# Shaping a nanobody to the surface of a bacterial globin

A protein surface that mixes oily and charged side chains poses a chemical problem: a binder must cover the nonpolar parts closely while giving a partner to any polar group it cuts off from water. Here that surface is a largely helical site on a globin from Cellvibrionaceae, and the binder is a nanobody.

Target sequence: MSHTKSQKMEEILELAANALGDITSLVLREFYQRCPEAKEMFSNLSYGNSTNLEASMVDAALYCMMNWIDRPLDVTSKLENAVPLHDYWNVPVEYCVKFQRAVFDVIKRAIEDQELHEFLGEIQQELVSTIENVSKVES

Starting nanobody: QVQLVESGGGLVQAGGSLRLSCAASGISFRLSSMAWYRQDPGKQRALVARILLFNFTSYDDSVKGRFTISRDNAKNTVHLQMNSLKPEDTAVYYCNAFDWDSYQDYWGQGTQVTVSS

Co-folded model of the target and the binder:
Amino acid sequence: MSHTKSQKMEEILELAANALGDITSLVLREFYQRCPEAKEMFSNLSYGNSTNLEASMVDAALYCMMNWIDRPLDVTSKLENAVPLHDYWNVPVEYCVKFQRAVFDVIKRAIEDQELHEFLGEIQQELVSTIENVSKVES
Amino acid sequence: QVQLVESGGGLVQAGGSLRLSCAASGISFRLSSMAWYRQDPGKQRALVARILLFNFTSYDDSVKGRFTISRDNAKNTVHLQMNSLKPEDTAVYYCNAFDWDSYQDYWGQGTQVTVSS
């Protein structure tokens, strides 16, 4: 019985969770190394305590990865309405692209199986490209 | 009706341990991210630990290596094992659930943790 794309993503997320555990610290280190200005921005948006915002952003990124395959329109809609969905996110949309990419990169490093690694790279390209397209939409 | 009921708080001496528990009902527990927050007087609630979908975890830097969050999907409970407690860990601790099925946050009533010198 062949694995569906959804089953492969679930396996990837379970493998990464078992290997990494505390993913938020790893993602934030990766993200802030790429976007150091974002650390002060997120601190200001959260009135000096960014821990809740940061954890919520990781949680949202994982949601997008989990649901991209079966619910791409739902994921797209949530990305387009990030501010209404989560007031305490209050994160500029362009940083959602960069943050999602950091999450993929951290998870990808935890995957040793060649087939799963390649699959994750394909989904990364699809989801990141979609986020970039949403980020260019003018109201 | 959603309920989150915390237990396991109390008074403990510095260096001691406590285990907080949160029993959840009325939510899609398997589709919920569960968390523990703390609140100090006059401040906003601050994340202590979160257990995400697929059991990814997230910890505040001040508790890493000392606190462990876990969940039991069969019993609809989330736990916070608090080791090597310090007086600065004294606070009211709240259970939180974000139910990804309903897109709703839910909060418990809180449990007091007091760490004496």
């Amino acid at each position: 019985m062949s694995h569906t794309k959804s089953q492969k993503m679930e396996e990837i997320l379970e493998l990464a969770a078992n290997a990494l555990g505390d993913i938020t610290s790893l993602v934030l280190r990766e993200f802030y190394q790429r976007c150091p200005e974002a650390k002060e921005m997120f601190s200001n948006l959260s009135y000096g305590n960014s821990t809740n915002l940061e954890a919520s952003m990781v949680d949202a990124a994982l949601y997008c990865m989990m649901n991209w395959i079966d619910r791409p329109l739902d994921v797209t809609s949530k990305l387009e309405n990030a501010v209404p969905l989560h007031d305490y996110w209050n994160v500029p949309v362009e940083y959602c692209v960069k943050f999602q990419r950091a999450v993929f990169d951290v998870i990808k490093r935890a995957i040793e199986d060649q087939e799963l690694h390649e699959f994750l790279g394909e989904i990364q390209q699809e989801l990141v490209s979609t986020i970039e397209n949403v980020s260019k939409v003018e109201s | 009706q959603v309920q989150l009921v915390e237990s396991g708080g109390g008074l403990v001496q510095a260096g001691g341990s406590l285990r907080l528990s949160c029993a959840a009902s009325g939510i899609s527990f398997r589709l919920s991210s569960m968390a523990w927050y703390r609140q100090d007087p006059g401040k906003q609630r601050a994340l202590v630990a979160r257990i995400l979908l697929f059991n990814f975890t997230s910890y505040d830097d001040s508790v890493k290596g000392r606190f462990t969050i876990s969940r039991d999907n069969a019993k609809n409970t989330v736990h916070l094992q608090m080791n090597s407690l310090k007086p600065e860990d004294t606070a009211v601790y709240y259970c939180n659930a974000f139910d990804w099925d309903s897109y709703q946050d839910y909060w418990g009533q809180g449990t007091q943790v007091t760490v004496s010198s």

All structures and binding effects described here are computed predictions, not measurements. Numbering is sequential along each chain and follows no antibody scheme. Substitutions are always in the nanobody, mostly in its binding loops, CDR1 to CDR3. Each design is made from, and compared with, the best design so far.

## 1. F56V/D105Y

What happens with valine at CDR2 position 56 and tyrosine at CDR3 position 105?

Result: Predicted affinity falls sharply. In the starting design, F56 rests on a nonpolar patch formed by target L13, A16, A17, I23 and L62, while D105 has no steady contact. The variant cannot be placed reliably. Valine may be too short to cover the patch, although D105Y could share the blame.

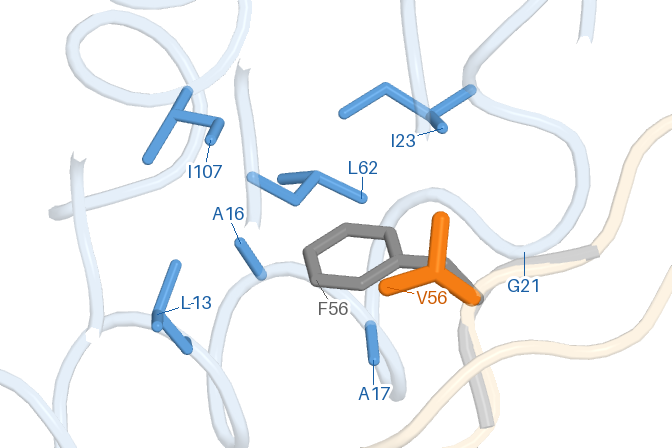
F56V laid onto the earlier pose near target L13, A16, A17, I23 and L62, with the old side chain gray, the new one orange and target residues blue. Here and below, any dashes link polar atoms that lie close in one sampled model; the text goes by what most predictions agree on, which may be fewer bonds.

## 2. F54T/D105Y

How does D105Y fare alongside threonine at CDR2 position 54?

Result: Computed binding goes down. F54 originally lies against target E10, L13 and M66. With no dependable model of the new complex, the loss cannot be assigned to either substitution.

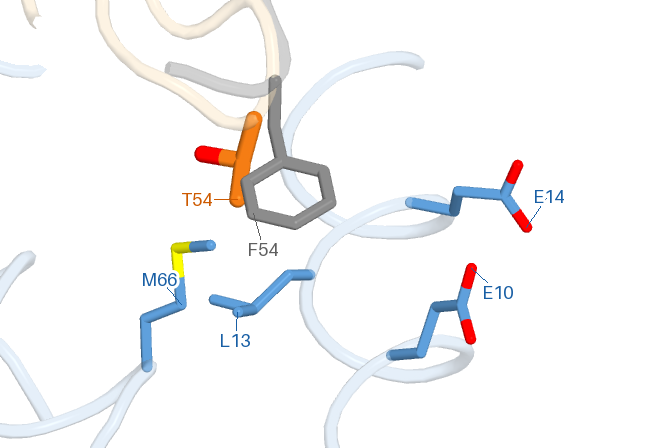
F54T with target E10, L13, E14 and M66.

## 3. W100H

What does a smaller aromatic ring do in CDR3?

Result: W100H is predicted to be harmless, though no improvement. Like tryptophan, histidine hydrogen-bonds to target D59 and packs against D59 and Y63, giving up only A60. A ring bearing an NH donor seems to be enough. W100 stays.

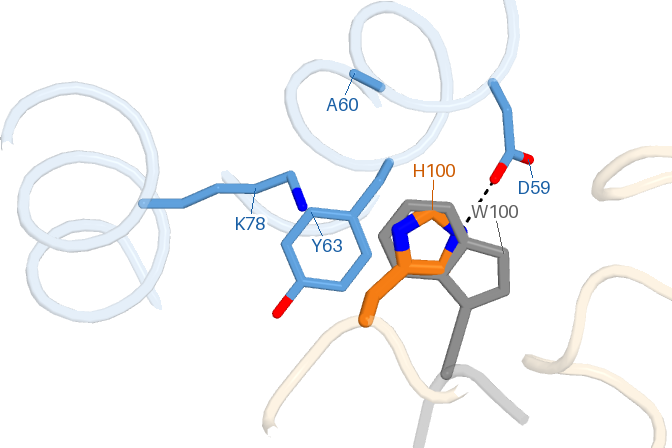
W100H with target D59, A60, Y63 and K78.

## 4. F56W

What does a larger ring do at position 56?

Result: Predicted affinity decreases greatly. No trustworthy binding mode emerges, and this time a lone substitution is responsible. The patch around target A16, A17 and I23 probably fits phenylalanine closely, leaving little room for an indole.

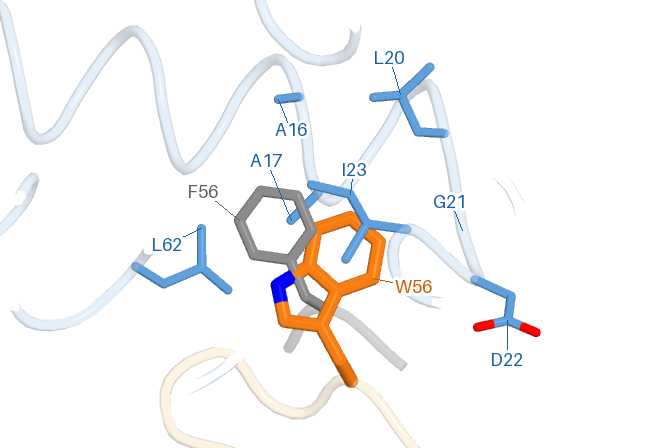
F56W with target A16, A17, I23 and L62.

## 5. R50Y/Y103K

What if CDR2 trades a positive charge for a ring while CDR3 does the reverse?

Result: The design underperforms in silico. Beforehand, R50 touches target A55 and Y103 leans on target K78. Lysine at 103 might repel K78, but the variant's position is too uncertain to confirm this or to separate the substitutions.

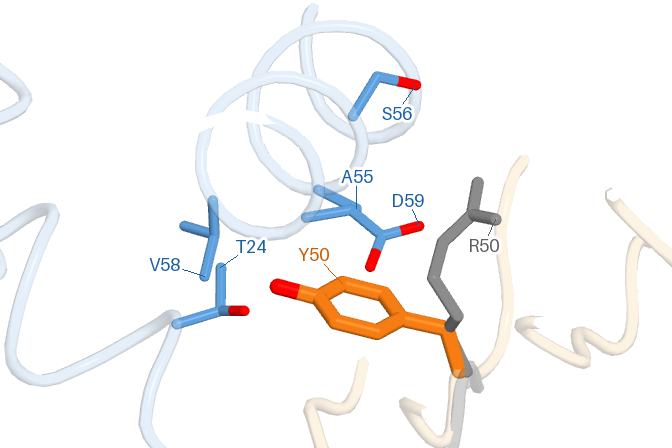
R50Y laid onto the earlier pose near target A55, S56, V58 and D59.

## 6. S33Y/W100S

How does the design respond to more bulk in CDR1 and less in CDR3?

Result: Computed binding goes down steeply. S33 and W100 both hydrogen-bond to target D59 in the starting design. The new arrangement is unresolved, but tyrosine could crowd that carboxylate, and serine at 100 lacks the ring that tryptophan and histidine share.

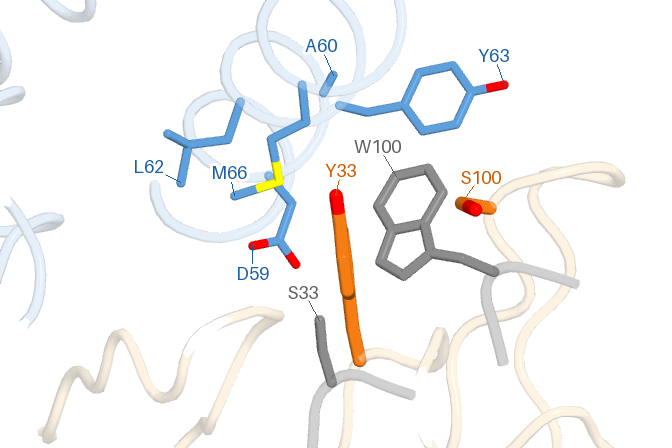
S33Y/W100S with target D59, A60, L62 and Y63.

## 7. S58N

What follows from exchanging one polar CDR2 side chain for another?

Result: S58N is predicted to be harmful. Serine sits against target T24 and hydrogen-bonds to it. The asparagine variant finds no convincing placement; perhaps its longer amide does not fit where a compact hydroxyl does.

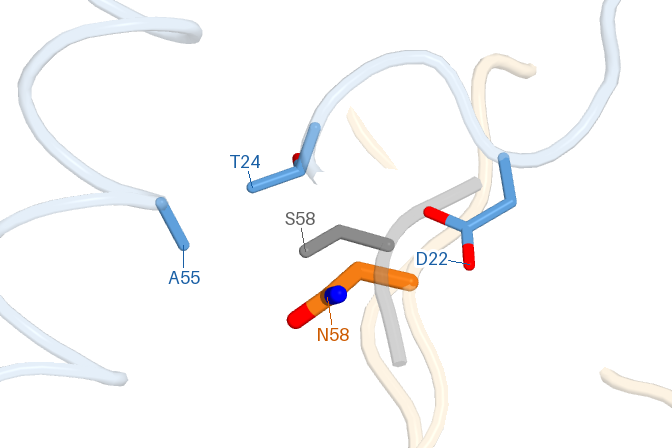
S58N with target D22, T24 and A55.

## 8. L31F/S58T

What do phenylalanine in CDR1 and threonine at 58 do together?

Result: Predicted affinity rises sharply, making this the best design so far. L31 has no steady contact, whereas F31 packs against target Y63, M66 and N67. T58 loses the hydrogen bond to target T24 and only grazes that region.

Elsewhere, the backbone of binder L53 gains a hydrogen bond to target D59, and binder D101 gains one to target Y63. Some CDR2 contacts with target E10, L13 and I23 lapse. The new aromatic packing is the likeliest source of the gain, though neither substitution is tested alone. Both carry forward.

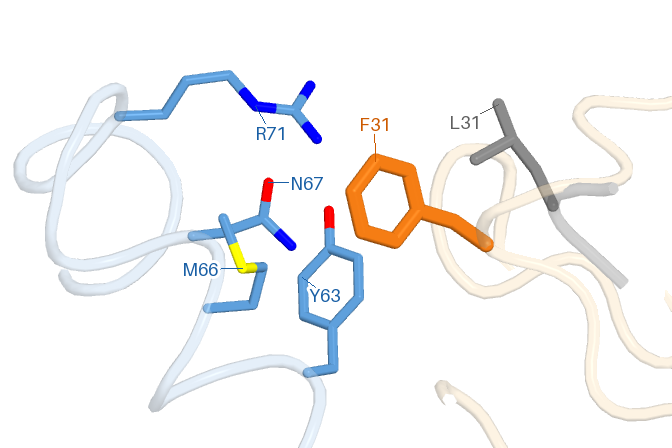
L31F with target Y63, M66, N67 and R71.

## 9. F54R/T58S

What happens with arginine at 54 and serine restored at 58?

Result: Predicted affinity decreases. R54 forms a salt bridge with target E10 and keeps the ring's contacts with L13 and M66, but loses L62. S58 settles against target T24. The contacts leave the decline unexplained, though an exposed salt bridge often gains little over contact with water.

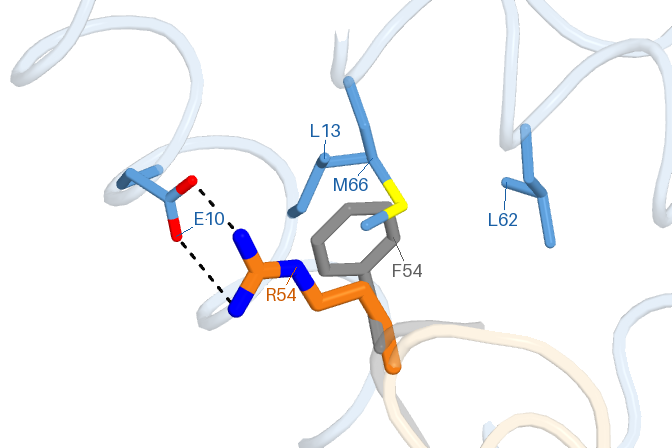
F54R with target E10, L13, L62 and M66.

## 10. F54V/D101I

How do branched nonpolar residues fare at 54 and in CDR3?

Result: The design badly underperforms in silico and has no well-defined bound position. In the best design so far, F54 covers target L13, L62 and M66, while D101 hydrogen-bonds to target Y63 and forms a salt bridge with R71. Isoleucine can make neither polar link, a plausible cost, but valine may also contribute.

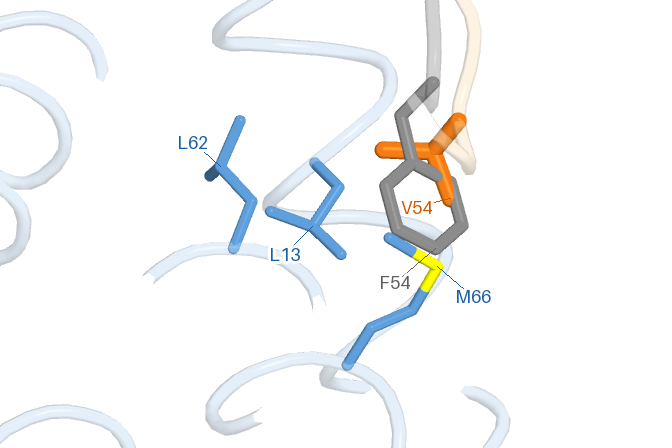
F54V with target L13, L62 and M66.

## 11. S33L

What does leucine do in place of this CDR1 serine?

Result: The substitution is predicted to be very harmful. It removes the hydroxyl that bonds to target D59, and the complex can no longer be modelled with confidence. Together with the earlier tyrosine variant, this suggests that position 33 needs a small polar side chain.

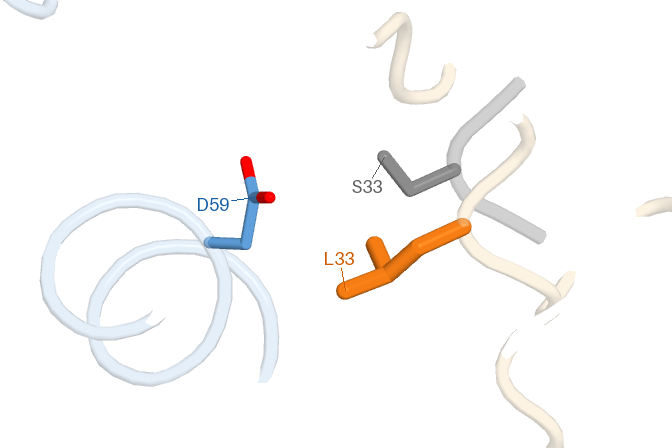
S33L with target D59.

## 12. L53R/F56Q

What if two hydrophobic CDR2 residues become polar?

Result: Predicted affinity falls a long way. Beforehand, L53 packs against target Y63 while its backbone bonds to D59, and F56 covers target A16, A17, I23 and L62. The variant's geometry is uncertain, but either replacement could bury polar atoms against a mostly oily surface.

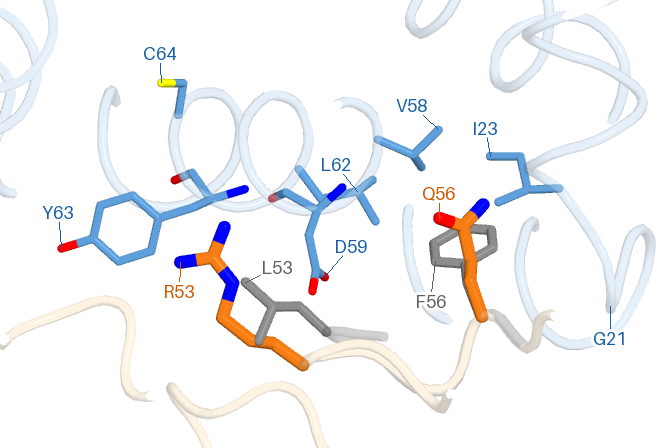
L53R/F56Q laid onto the earlier pose near target I23, D59, L62 and Y63.

## 13. R30Y

What is the effect of replacing a CDR1 arginine with tyrosine?

Result: Computed binding goes down. R30 forms a salt bridge with target E10, and Y30 reaches the same glutamate with only a neutral hydrogen bond. Charge pairing appears to matter from this position.

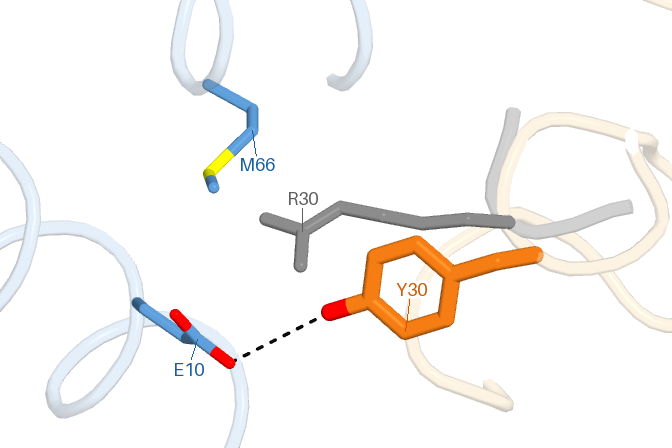
R30Y with target E10 and M66.

## 14. R50S/T57N

How does CDR2 respond to serine at 50 and asparagine at 57?

Result: The pair is predicted to be harmful. R50 hydrogen-bonds to target N52, whereas serine makes no lasting contact. T57 pairs backbone to backbone with target G21, whereas N57 merely skims G21 and D22. Either loss could account for the decline.

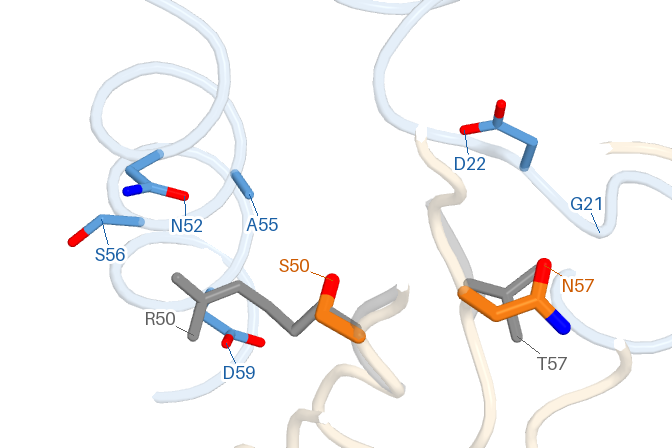
R50S/T57N with target G21, D22, N52 and A55.

## 15. F54G

What happens if position 54 has no side chain at all?

Result: Predicted affinity increases, and F54G joins the best design so far. The ring's packing on target L13, L62 and M66 gives way to glancing contact, but its neighbors gain: binder L53 reaches target M66, F56 regains target L13, and T58 hydrogen-bonds to target D22.

Glycine may give the loop room or backbone freedom to settle. Threonine, arginine and valine would not offer the same freedom, although each was tried only with a second substitution.

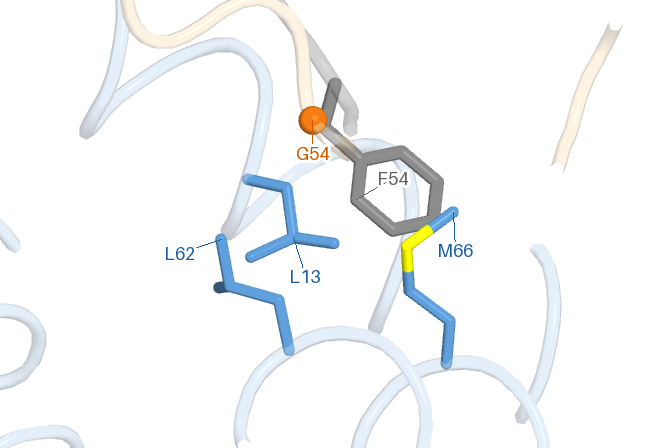
F54G with target L13, L62 and M66.

## 16. L52F/D101G

What comes of adding a ring in CDR2 and removing a carboxylate in CDR3?

Result: Predicted affinity falls. F52 keeps leucine's contacts with target V58, D59 and L62 and adds I23 and A55. G101, however, loses aspartate's links to target Y63, R71 and K78. Binder R30 also parts from target E10, and F31 from target Y63 and M66. These losses seem to outweigh the extra packing and the new contacts made by binder L47, T57 and T58, but either substitution could be responsible.

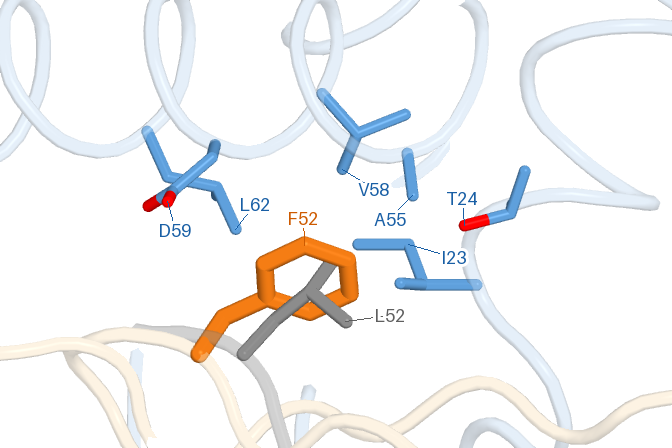
L52F with target I23, A55, V58, D59 and L62.

## 17. T58S/Y103L

How does serine at 58 fare when paired with leucine in CDR3?

Result: This design outperforms the best design so far in silico, and both substitutions are kept. S58 rests against target D22 in place of threonine's hydrogen bond. Y103 only brushes target K78, and L103 has no steady contact. Binder T57 gains a backbone hydrogen bond with target D22 and R50 reaches target A55, while L52 leaves target L62. These small shifts do not clearly explain the gain or show which substitution supplies it.

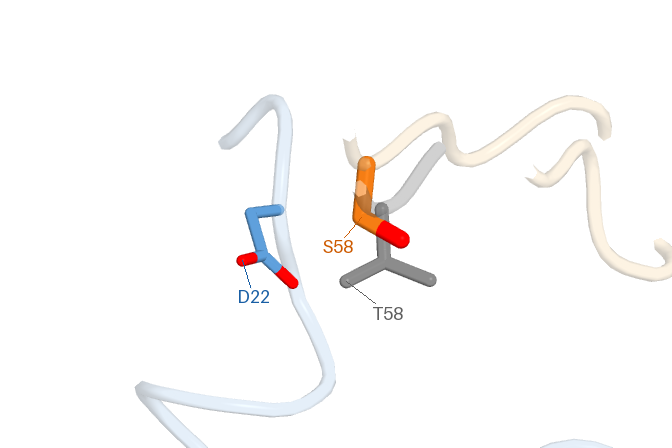
T58S with target D22.

## 18. F56L/S58A

What do leucine at 56 and alanine at 58 do?

Result: Computed binding goes down. L56 still covers target A16, A17, I23 and L62 but misses L13, and A58 makes only faint contact near target D22. Binder F31 shifts from target M66 and N67 toward R71, and R30 loses its salt bridge, although framework Y37 gains target N52. Poorer coverage of the nonpolar patch is a plausible cause, but alanine may contribute.

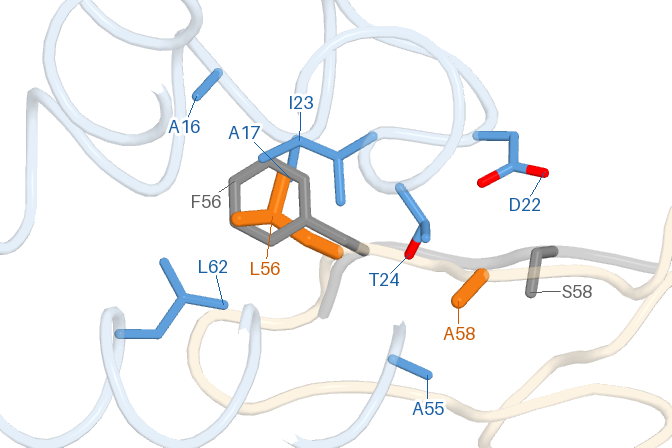
F56L/S58A with target A16, A17, D22, I23 and L62.

## What this target wants from a binder

The best overall is design 17, with far higher predicted affinity than the start and a confidently modelled interface. It carries L31F, F54G and Y103L, with position 58 back at serine.

Final nanobody: QVQLVESGGGLVQAGGSLRLSCAASGISFRFSSMAWYRQDPGKQRALVARILLGNFTSYDDSVKGRFTISRDNAKNTVHLQMNSLKPEDTAVYYCNAFDWDSLQDYWGQGTQVTVSS

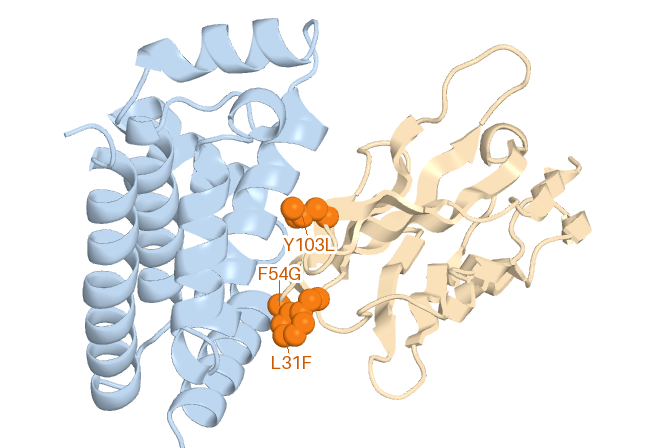
The whole final complex, with the target pale blue, the binder pale orange and side chains that differ from the start as orange spheres.

The predictions favor nonpolar coverage by binder F56 on the target patch around A16, A17 and I23, by F31 on target Y63, M66 and N67, and by L52 and L53 along the target helix from V58 to M66. Glycine suits binder position 54, apparently by letting its neighbors fit.

They also favor partners for the target's charges. Target D59 takes hydrogen bonds from a small hydroxyl at binder 33, the backbone at 53 and a ring NH at 100, where tryptophan or histidine serves. Binder R30 pairs with target E10, and D101 with target R71. Binder R50 bonds to target N52, while T57 and a compact S58 meet the target loop at D22.

The predictions argue against replacing F56, putting bulk at 33, putting asparagine at 58 or removing the charge at 30. Designs that strip D101 or R50 of its polar group also fare worse, though that evidence comes only from paired substitutions.